Designing a nanobody against competence protein ComFB

A helical phenylalanine stood out at the binding site on competence protein ComFB, its ring touched by two loops of the starting nanobody. Other nonpolar side chains lay around it, with acidic residues and arginines toward the edges.

Target sequence: MLNISNYYERLVIDQLWRLAEQADEPFSQAFQEDVACLALNKLPPCYVRNTIDKGINVNEQQYQEMAGAVDIAVEQAIQQVLRRPREHRND

Starting nanobody: QLQLVESGGGLVQAGGSMRLSCAASGSFGISAMGWHRQAPGKQRELVAAIFLRSTDYDDSVKGRFTISRDNTKNTVYLQMNSLKVEDTAVYYCARYSISGDYTYDYWGQGTQVTVSS

Predicted complex (target, then binder):
Amino acid sequence: MLNISNYYERLVIDQLWRLAEQADEPFSQAFQEDVACLALNKLPPCYVRNTIDKGINVNEQQYQEMAGAVDIAVEQAIQQVLRRPREHRND
Amino acid sequence: QLQLVESGGGLVQAGGSMRLSCAASGSFGISAMGWHRQAPGKQRELVAAIFLRSTDYDDSVKGRFTISRDNTKNTVYLQMNSLKVEDTAVYYCARYSISGDYTYDYWGQGTQVTVSS
């Protein structure tokens, strides 16, 4: 078992959590998973041995650039899900 | 239980403007909403959607229509400008569920928009 992860996975999960705090109902697991997959597939790969180490070594400018990319990717993923509700998609 | 009531439809000249309103009742919010339309003999199609502050539009209405939300009035609006005869349809507002199986789960009765040349 390899101890590696995509750093963007944490950032996407954090963004979904922030959006859920603004919504007036909880996000379903299906909604979150579909949005996360779509968003991650729009982001460049960023695999690291330890997510904590990447967070420690990322300066503020790098973090803001990555967070901005995540915000855009998640927004685009949500727009995609809203256009084609799950009952009409064959995944 | 959520109920949606559309208003603001009617007859308008081509090139004119109209604003549709969708008032929601009950304790549920309007964080994810969409306007759909169905022209005679056609399938219902999504026109505009809003999720929190994010909006999306069908290509046929981009630049002419604007969806917006007023959380203090629990109301969603569709501002329609530069109207064309092909915009003639019954317009429905719908809520997009994000808690269960995500889909449009509540629909209004619809309001007729007729654009005359």
């Amino acid at each position: 078992m390899l101890n590696i992860s995509n750093y963007y996975e944490r950032l996407v999960i954090d963004q979904l959590w922030r959006l859920a705090e603004q919504a007036d109902e909880p996000f379903s697991q299906a909604f979150q998973e579909d949005v996360a997959c779509l968003a991650l597939n729009k982001l460049p790969p960023c695999y690291v041995r330890n997510t904590i180490d990447k967070g420690i070594n990322v300066n503020e400018q790098q973090y803001q650039e990555m967070a901005g990319a995540v915000d855009i990717a998640v927004e685009q993923a949500i727009q995609q899900v809203l256009r084609r509700p799950r009952e009409h998609r064959n995944d | 239980q959520l109920q949606l009531v559309e208003s603001g439809g009617g007859l308008v000249q081509a090139g004119g403007s109209m604003r549709l309103s969708c008032a929601a009742s009950g304790s549920f919010g309007i964080s994810a909403m969409g306007w759909h339309r169905q022209a005679p003999g056609k399938q219902r199609e999504l026109v505009a959607a809003i999720f929190l502050r994010s909006t999306d539009y069908d290509d046929s209405v981009k630049g002419r229509f604007t969806i917006s939300r007023d959380n203090t009035k629990n109301t969603v609006y569709l501002q329609m400008n530069s109207l064309k005869v092909e915009d003639t349809a019954v317009y429905y507002c719908a809520r997009y569920s994000i808690s269960g199986d995500y889909t449009y789960d509540y629909w209004g009765q619809g309001t007729q928009v007729t654009v005359s040349s």

All structures and binding effects here were computed rather than measured, so however plausible, they remain predictions. Numbering runs sequentially along each chain, not by an antibody scheme. Every edit was made to the nanobody, and each candidate was compared with the best design so far, called the parent sequence.

The first candidate carried T103V in CDR3, where threonine grazed target P85. It was a poorer predicted binder and could not be placed reliably on the target. Valine swaps a hydroxyl for a methyl, but so faint a contact did not explain the result.

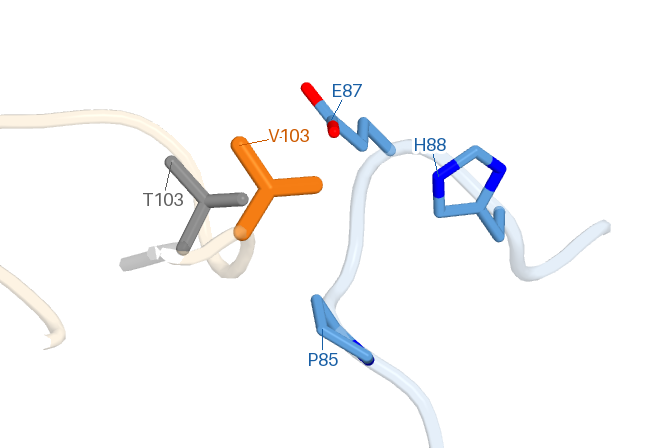
T103V overlaid on the parent's pose near target P85, E87 and H88, with the old side chain gray, the new one orange and target residues blue. Here and below, any dashes link polar atoms that lie close in one sampled model; only those that persist from model to model count as bonds in the text.

F51I and T55H came together in CDR2. F51 lay against target F27, F31 and I78, while the T55 backbone hydrogen-bonded to target Q79. The pair made a poorer predicted binder, with no dependable pose. Isoleucine may have filled the hydrophobic patch less well than a ring, though the histidine could also have been responsible.

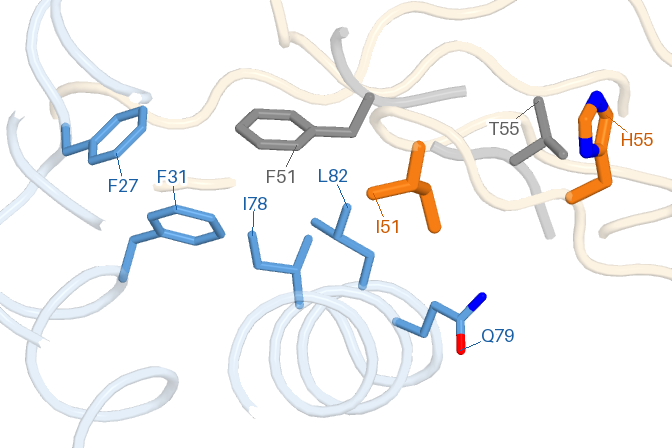
F51I and T55H with target F27, F31, I78, Q79 and L82.

Next were L52W in CDR2 and Y102L in CDR3. L52 touched target L19, Q22 and A23, while Y102 met target A30, F31, V81 and R86 and hydrogen-bonded to D34. This was about as good a predicted binder as the parent sequence, which was kept. W52 reached target L19, E75 and I78, whereas L102 gave up D34 and V81. A gain at one site may have offset a loss at the other.

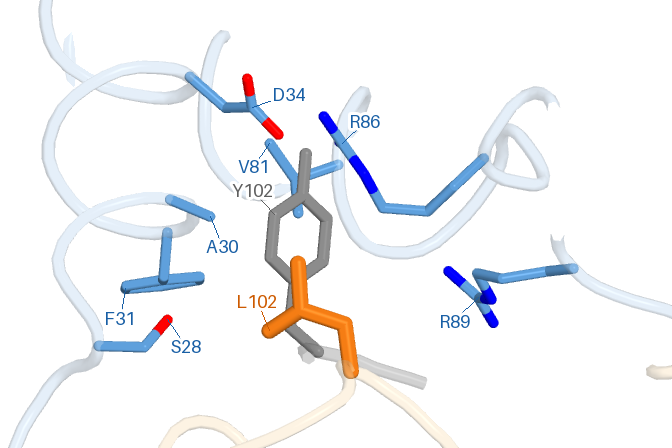
Y102L with target A30, F31, D34, V81 and R86.

Another candidate combined S31H in CDR1 with D56H in CDR2. The serine hydrogen-bonded to target D24, and the aspartate touched target Q79 and formed a salt bridge with R83. A poorer predicted binder resulted, its placement uncertain. Either bulky ring may have fitted badly where a small polar group had been.

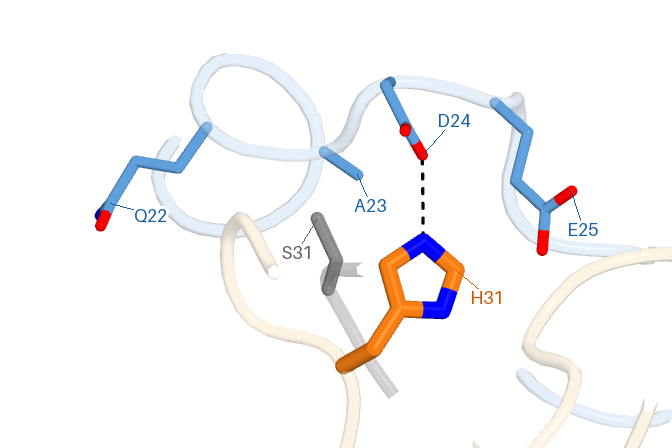
S31H with target Q22, A23, D24 and E25.

I98L and Y104L both altered CDR3. I98 rested on target E25, F27 and F31, its backbone bonded to E25 and S28, and Y104 leaned on target P85. The candidate was a better predicted binder and became the parent sequence. L98 kept its predecessor's contacts and added a backbone hydrogen bond to target S28, while L104 made no lasting contact. Binder S54 also gained a hydrogen bond to target Q79. Leucine, branching farther from the backbone, may have let the loop settle better, but neither edit was tested alone.

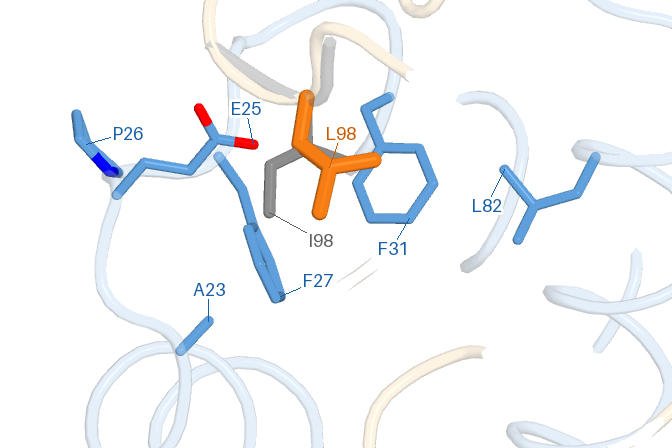
I98L with target E25, P26, F27 and F31.

In the same loop came Y96F and T103P. Y96 touched target L82 and hydrogen-bonded to its backbone, and T103 brushed target P85 and H88. Together they gave a poorer predicted binder. F96 retained the packing without the bond, P103 met target R86, and the loop lost backbone bonds to target P26 and S28. The missing hydroxyl or proline's rigidity could have been the cause.

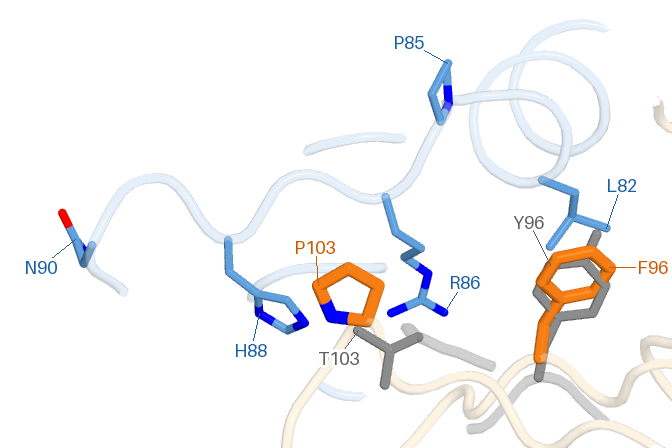
Y96F and T103P with target L82, P85, R86 and H88.

L52M replaced the CDR2 leucine that now touched target L19 and Q22. The result was a far poorer predicted binder, for which no trustworthy pose emerged. Methionine is nonpolar too, but unbranched and more flexible, which suggested that hydrophobicity alone was not enough here.

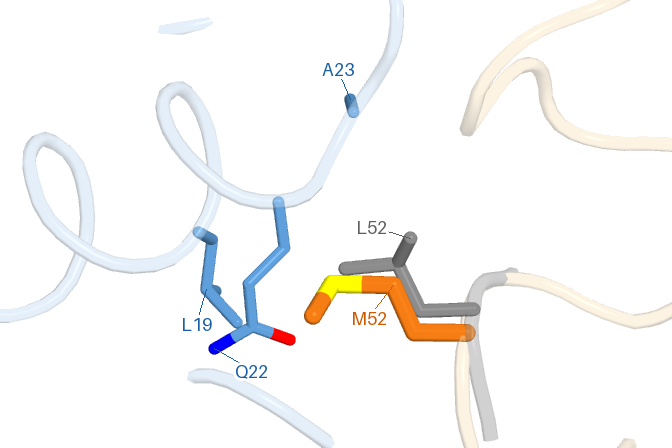
L52M overlaid on the parent's pose beside target L19, Q22 and A23.

D56G removed the side chain that lay against target Q79 and paired with R83. This made a better predicted binder, and the edit was carried forward. The salt bridge was gone, but the backbones of binder G56 and S54 now bonded to target Q79 in place of T55. Binder A49 met target L82, and framework K62 no longer sat near the like charge of target R83. Glycine's flexibility may have let CDR2 reseat itself and ease that repulsion.

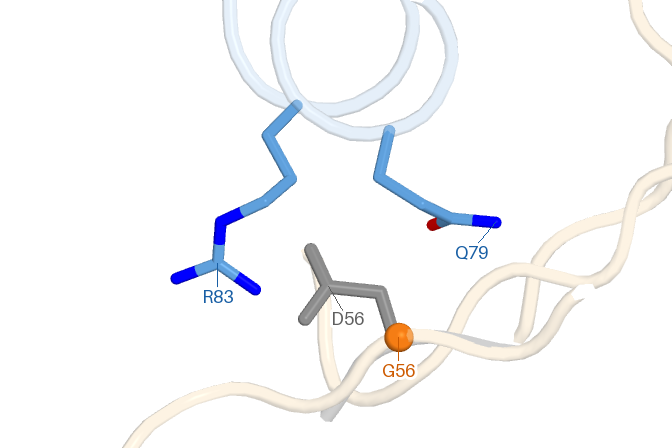
D56G with target Q79 and R83.

A49T and L98N followed. A49 in CDR2 touched target L82, and L98 covered target E25, F27 and F31. The candidate was neither a better nor a poorer predicted binder, so the parent sequence stayed. In a shifted pose, T49 hydrogen-bonded to target Q79, and N98 bonded to the backbone of target E25 but left F31 and S28. New polar contacts may have balanced the lost packing.

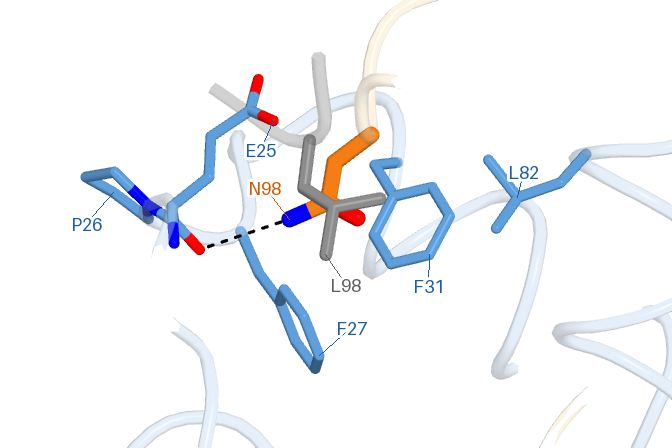
L98N with target E25, P26, F27 and F31.

L52V shortened a side chain whose remaining partner was target Q22. It proved a poorer predicted binder. V52 touched target A23 instead, and CDR3 lost backbone bonds to target E25 and P26. The shorter reach may have changed how the neighbouring loop sat.

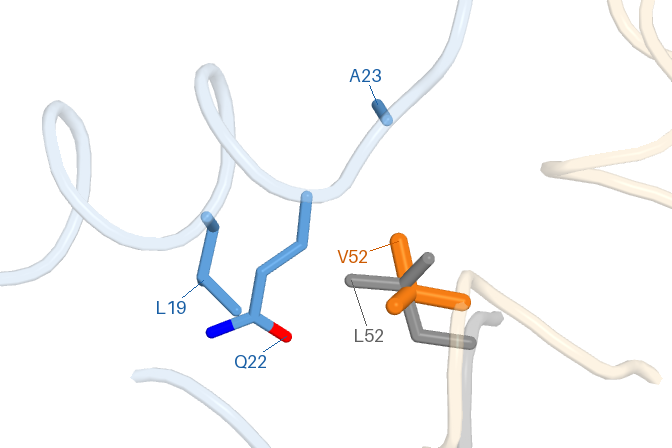
L52V with target L19, Q22 and A23.

S54N in CDR2 was paired with S99N in CDR3. S54 hydrogen-bonded to target E75 and Q79, and S99 to target E25 and the P26 backbone. This candidate was a poorer predicted binder. N54 still bonded to target Q79 but switched to the backbone of E75, while N99 kept only its packing against target P26. The larger amides perhaps suited these close polar contacts less well.

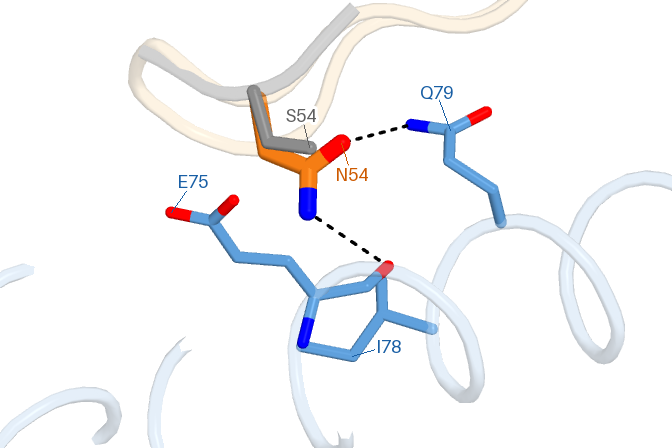
S54N with target E75, I78 and Q79.

With L52T, threonine replaced the leucine beside target Q22. A far poorer predicted binder came out. T52 only skimmed Q22, and since threonine is about the size of valine, its polarity probably added to the cost of being short.

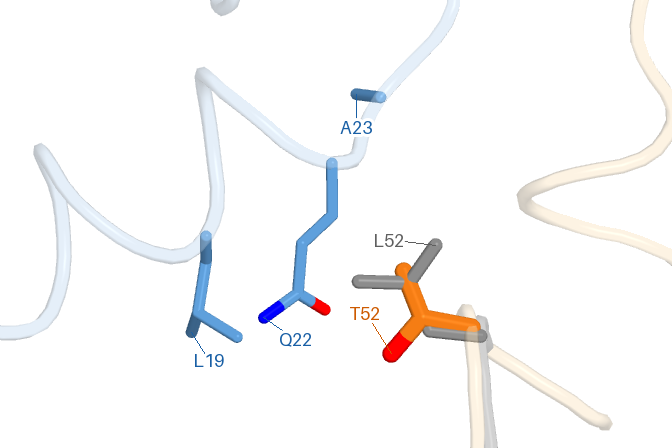
L52T with target L19, Q22 and A23.

L52R and Y96F changed the residues that met target Q22 and L82, respectively. The combination was a poorer predicted binder. R52 lay along target L19 and hydrogen-bonded to Q22, while F96 again lacked the bond to the L82 backbone. That loss was a plausible contributor, though it could not be separated from the arginine's effect.

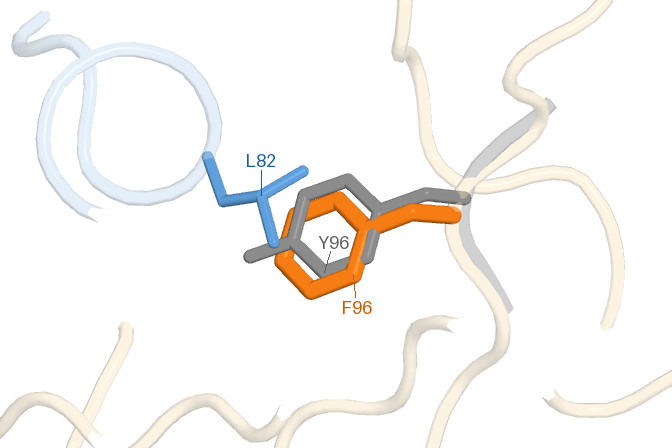
Y96F with target L82.

T55Y enlarged a CDR2 residue that now made only glancing contact with target Q79. It yielded a poorer predicted binder. The tyrosine made equally little contact, and the interface offered no clear explanation.

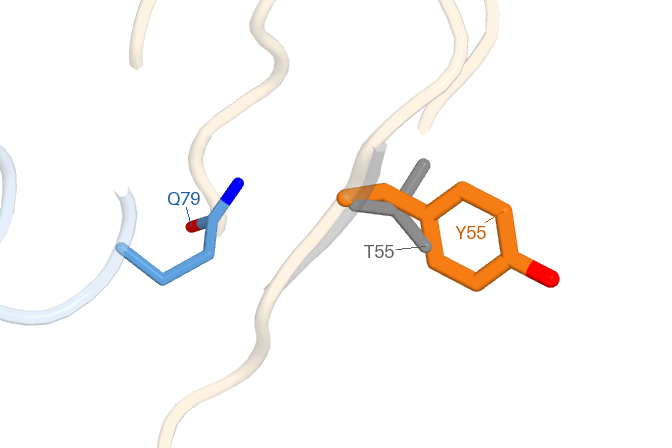
T55Y with target Q79.

Y96R exchanged the tyrosine that held target L82 through packing and a hydrogen bond. The candidate was a poorer predicted binder. R96 kept both interactions and also bonded to the backbone of target R84, but binder L98 and S99 lost backbone bonds to target E25 and P26. The local gain apparently came at a price farther along the loop.

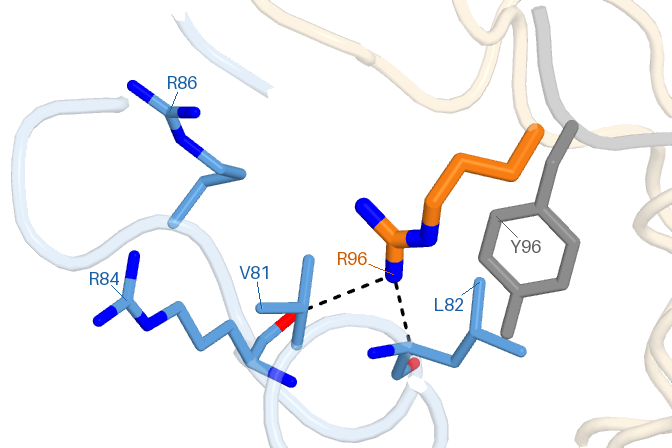
Y96R with target V81, L82, R84 and R86.

S54A took away the hydroxyl that bonded to target E75 and Q79. This produced a far poorer predicted binder. A54 still touched E75 but made no hydrogen bonds, and binder G56 lost its bond to Q79. The serine probably anchored CDR2 to this helix.

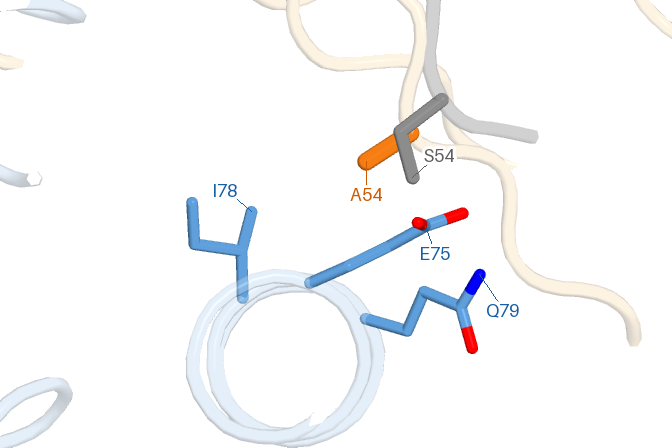
S54A with target E75, I78 and Q79.

S54K and L98R replaced that same serine and the leucine lying on target E25, F27 and F31. They gave a far poorer predicted binder, with no convincing placement. Although target E75 and E25 offered opposite charges, the long basic side chains may have been too hard to accommodate.

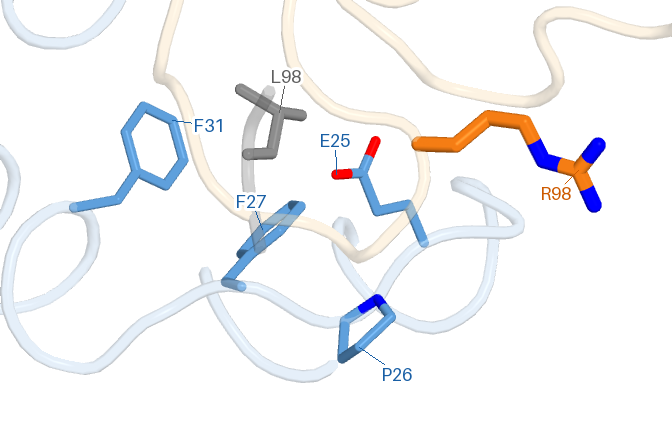
L98R overlaid on the parent's pose near target E25, P26, F27 and F31.

T55Y was then joined by Y102L. T55 grazed target Q79, while Y102 spanned target A30, F31, V81, P85 and R86 and hydrogen-bonded to D34. The outcome was a poorer predicted binder. The pose moved, Y55 remained marginal, L102 touched target F31, V81 and L82, and binder S54 lost hold of target E75. Losing the D34 bond may have mattered, but T55Y had already been unfavorable alone.

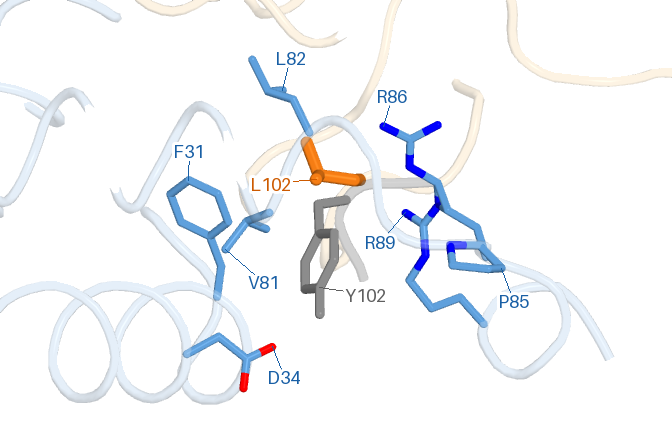
Y102L with target F31, D34, V81, L82 and R86.

G56D restored the CDR2 aspartate, alongside D105P in CDR3. The G56 backbone bonded to target Q79, and D105 had no stable partner on the target. This was a better predicted binder and became the parent sequence. D56 touched Q79 and regained its salt bridge with target R83, while P105 and framework H36 both settled against target P85. Because removing the aspartate had helped earlier, proline's nonpolar packing was an appealing explanation, but no candidate isolated it.

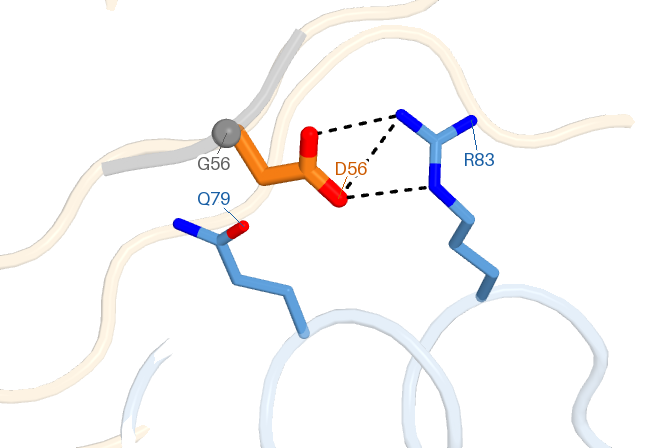
G56D with target Q79 and R83.

That candidate was the best overall. It differed from the start by I98L, Y104L and D105P and was a far better predicted binder, although its interface was modelled with only moderate confidence.

Final nanobody: QLQLVESGGGLVQAGGSMRLSCAASGSFGISAMGWHRQAPGKQRELVAAIFLRSTDYDDSVKGRFTISRDNTKNTVYLQMNSLKVEDTAVYYCARYSLSGDYTLPYWGQGTQVTVSS

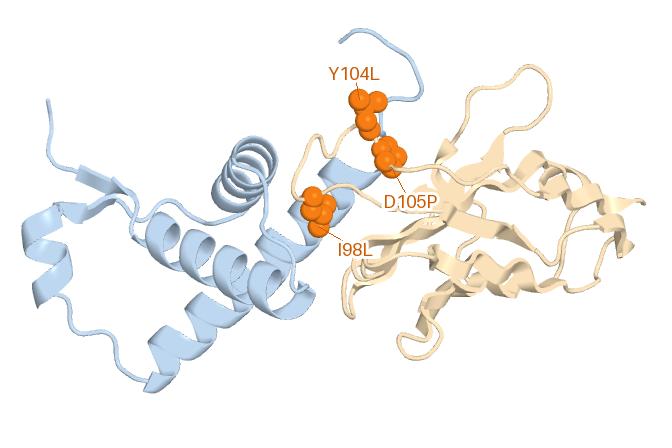
The whole final complex, with the target pale blue, the binder pale orange and the side chains changed by I98L, Y104L and D105P as orange spheres.

The predictions favored a binder that covered the target's nonpolar surface with CDR2 and CDR3. In the best design, aromatic F51 lay on target L19, F27 and I78, L52 on target L19, Q22 and A23, and L98 on target F27 and F31. Tyrosines at binder positions 96 and 102 met target L82 and V81, and P105, with framework H36 and W107, met target P85.

Among polar contacts, the predictions most clearly favored a small hydroxyl at binder position 54, bonded to target E75 and Q79. The best design also bonded Y102 to target D34 and the CDR3 backbone to target E25 and S28, and paired binder R95 and R44 with target E25 and E87. Position 56 accepted aspartate or glycine, depending on context. The single edits to avoid were methionine, valine or threonine at 52, alanine at 54, tyrosine at 55, arginine at 96 and valine at 103. Paired edits cautioned, less directly, against losing the ring at 51 or the hydroxyl at 96, and against long basic side chains at 54 and 98.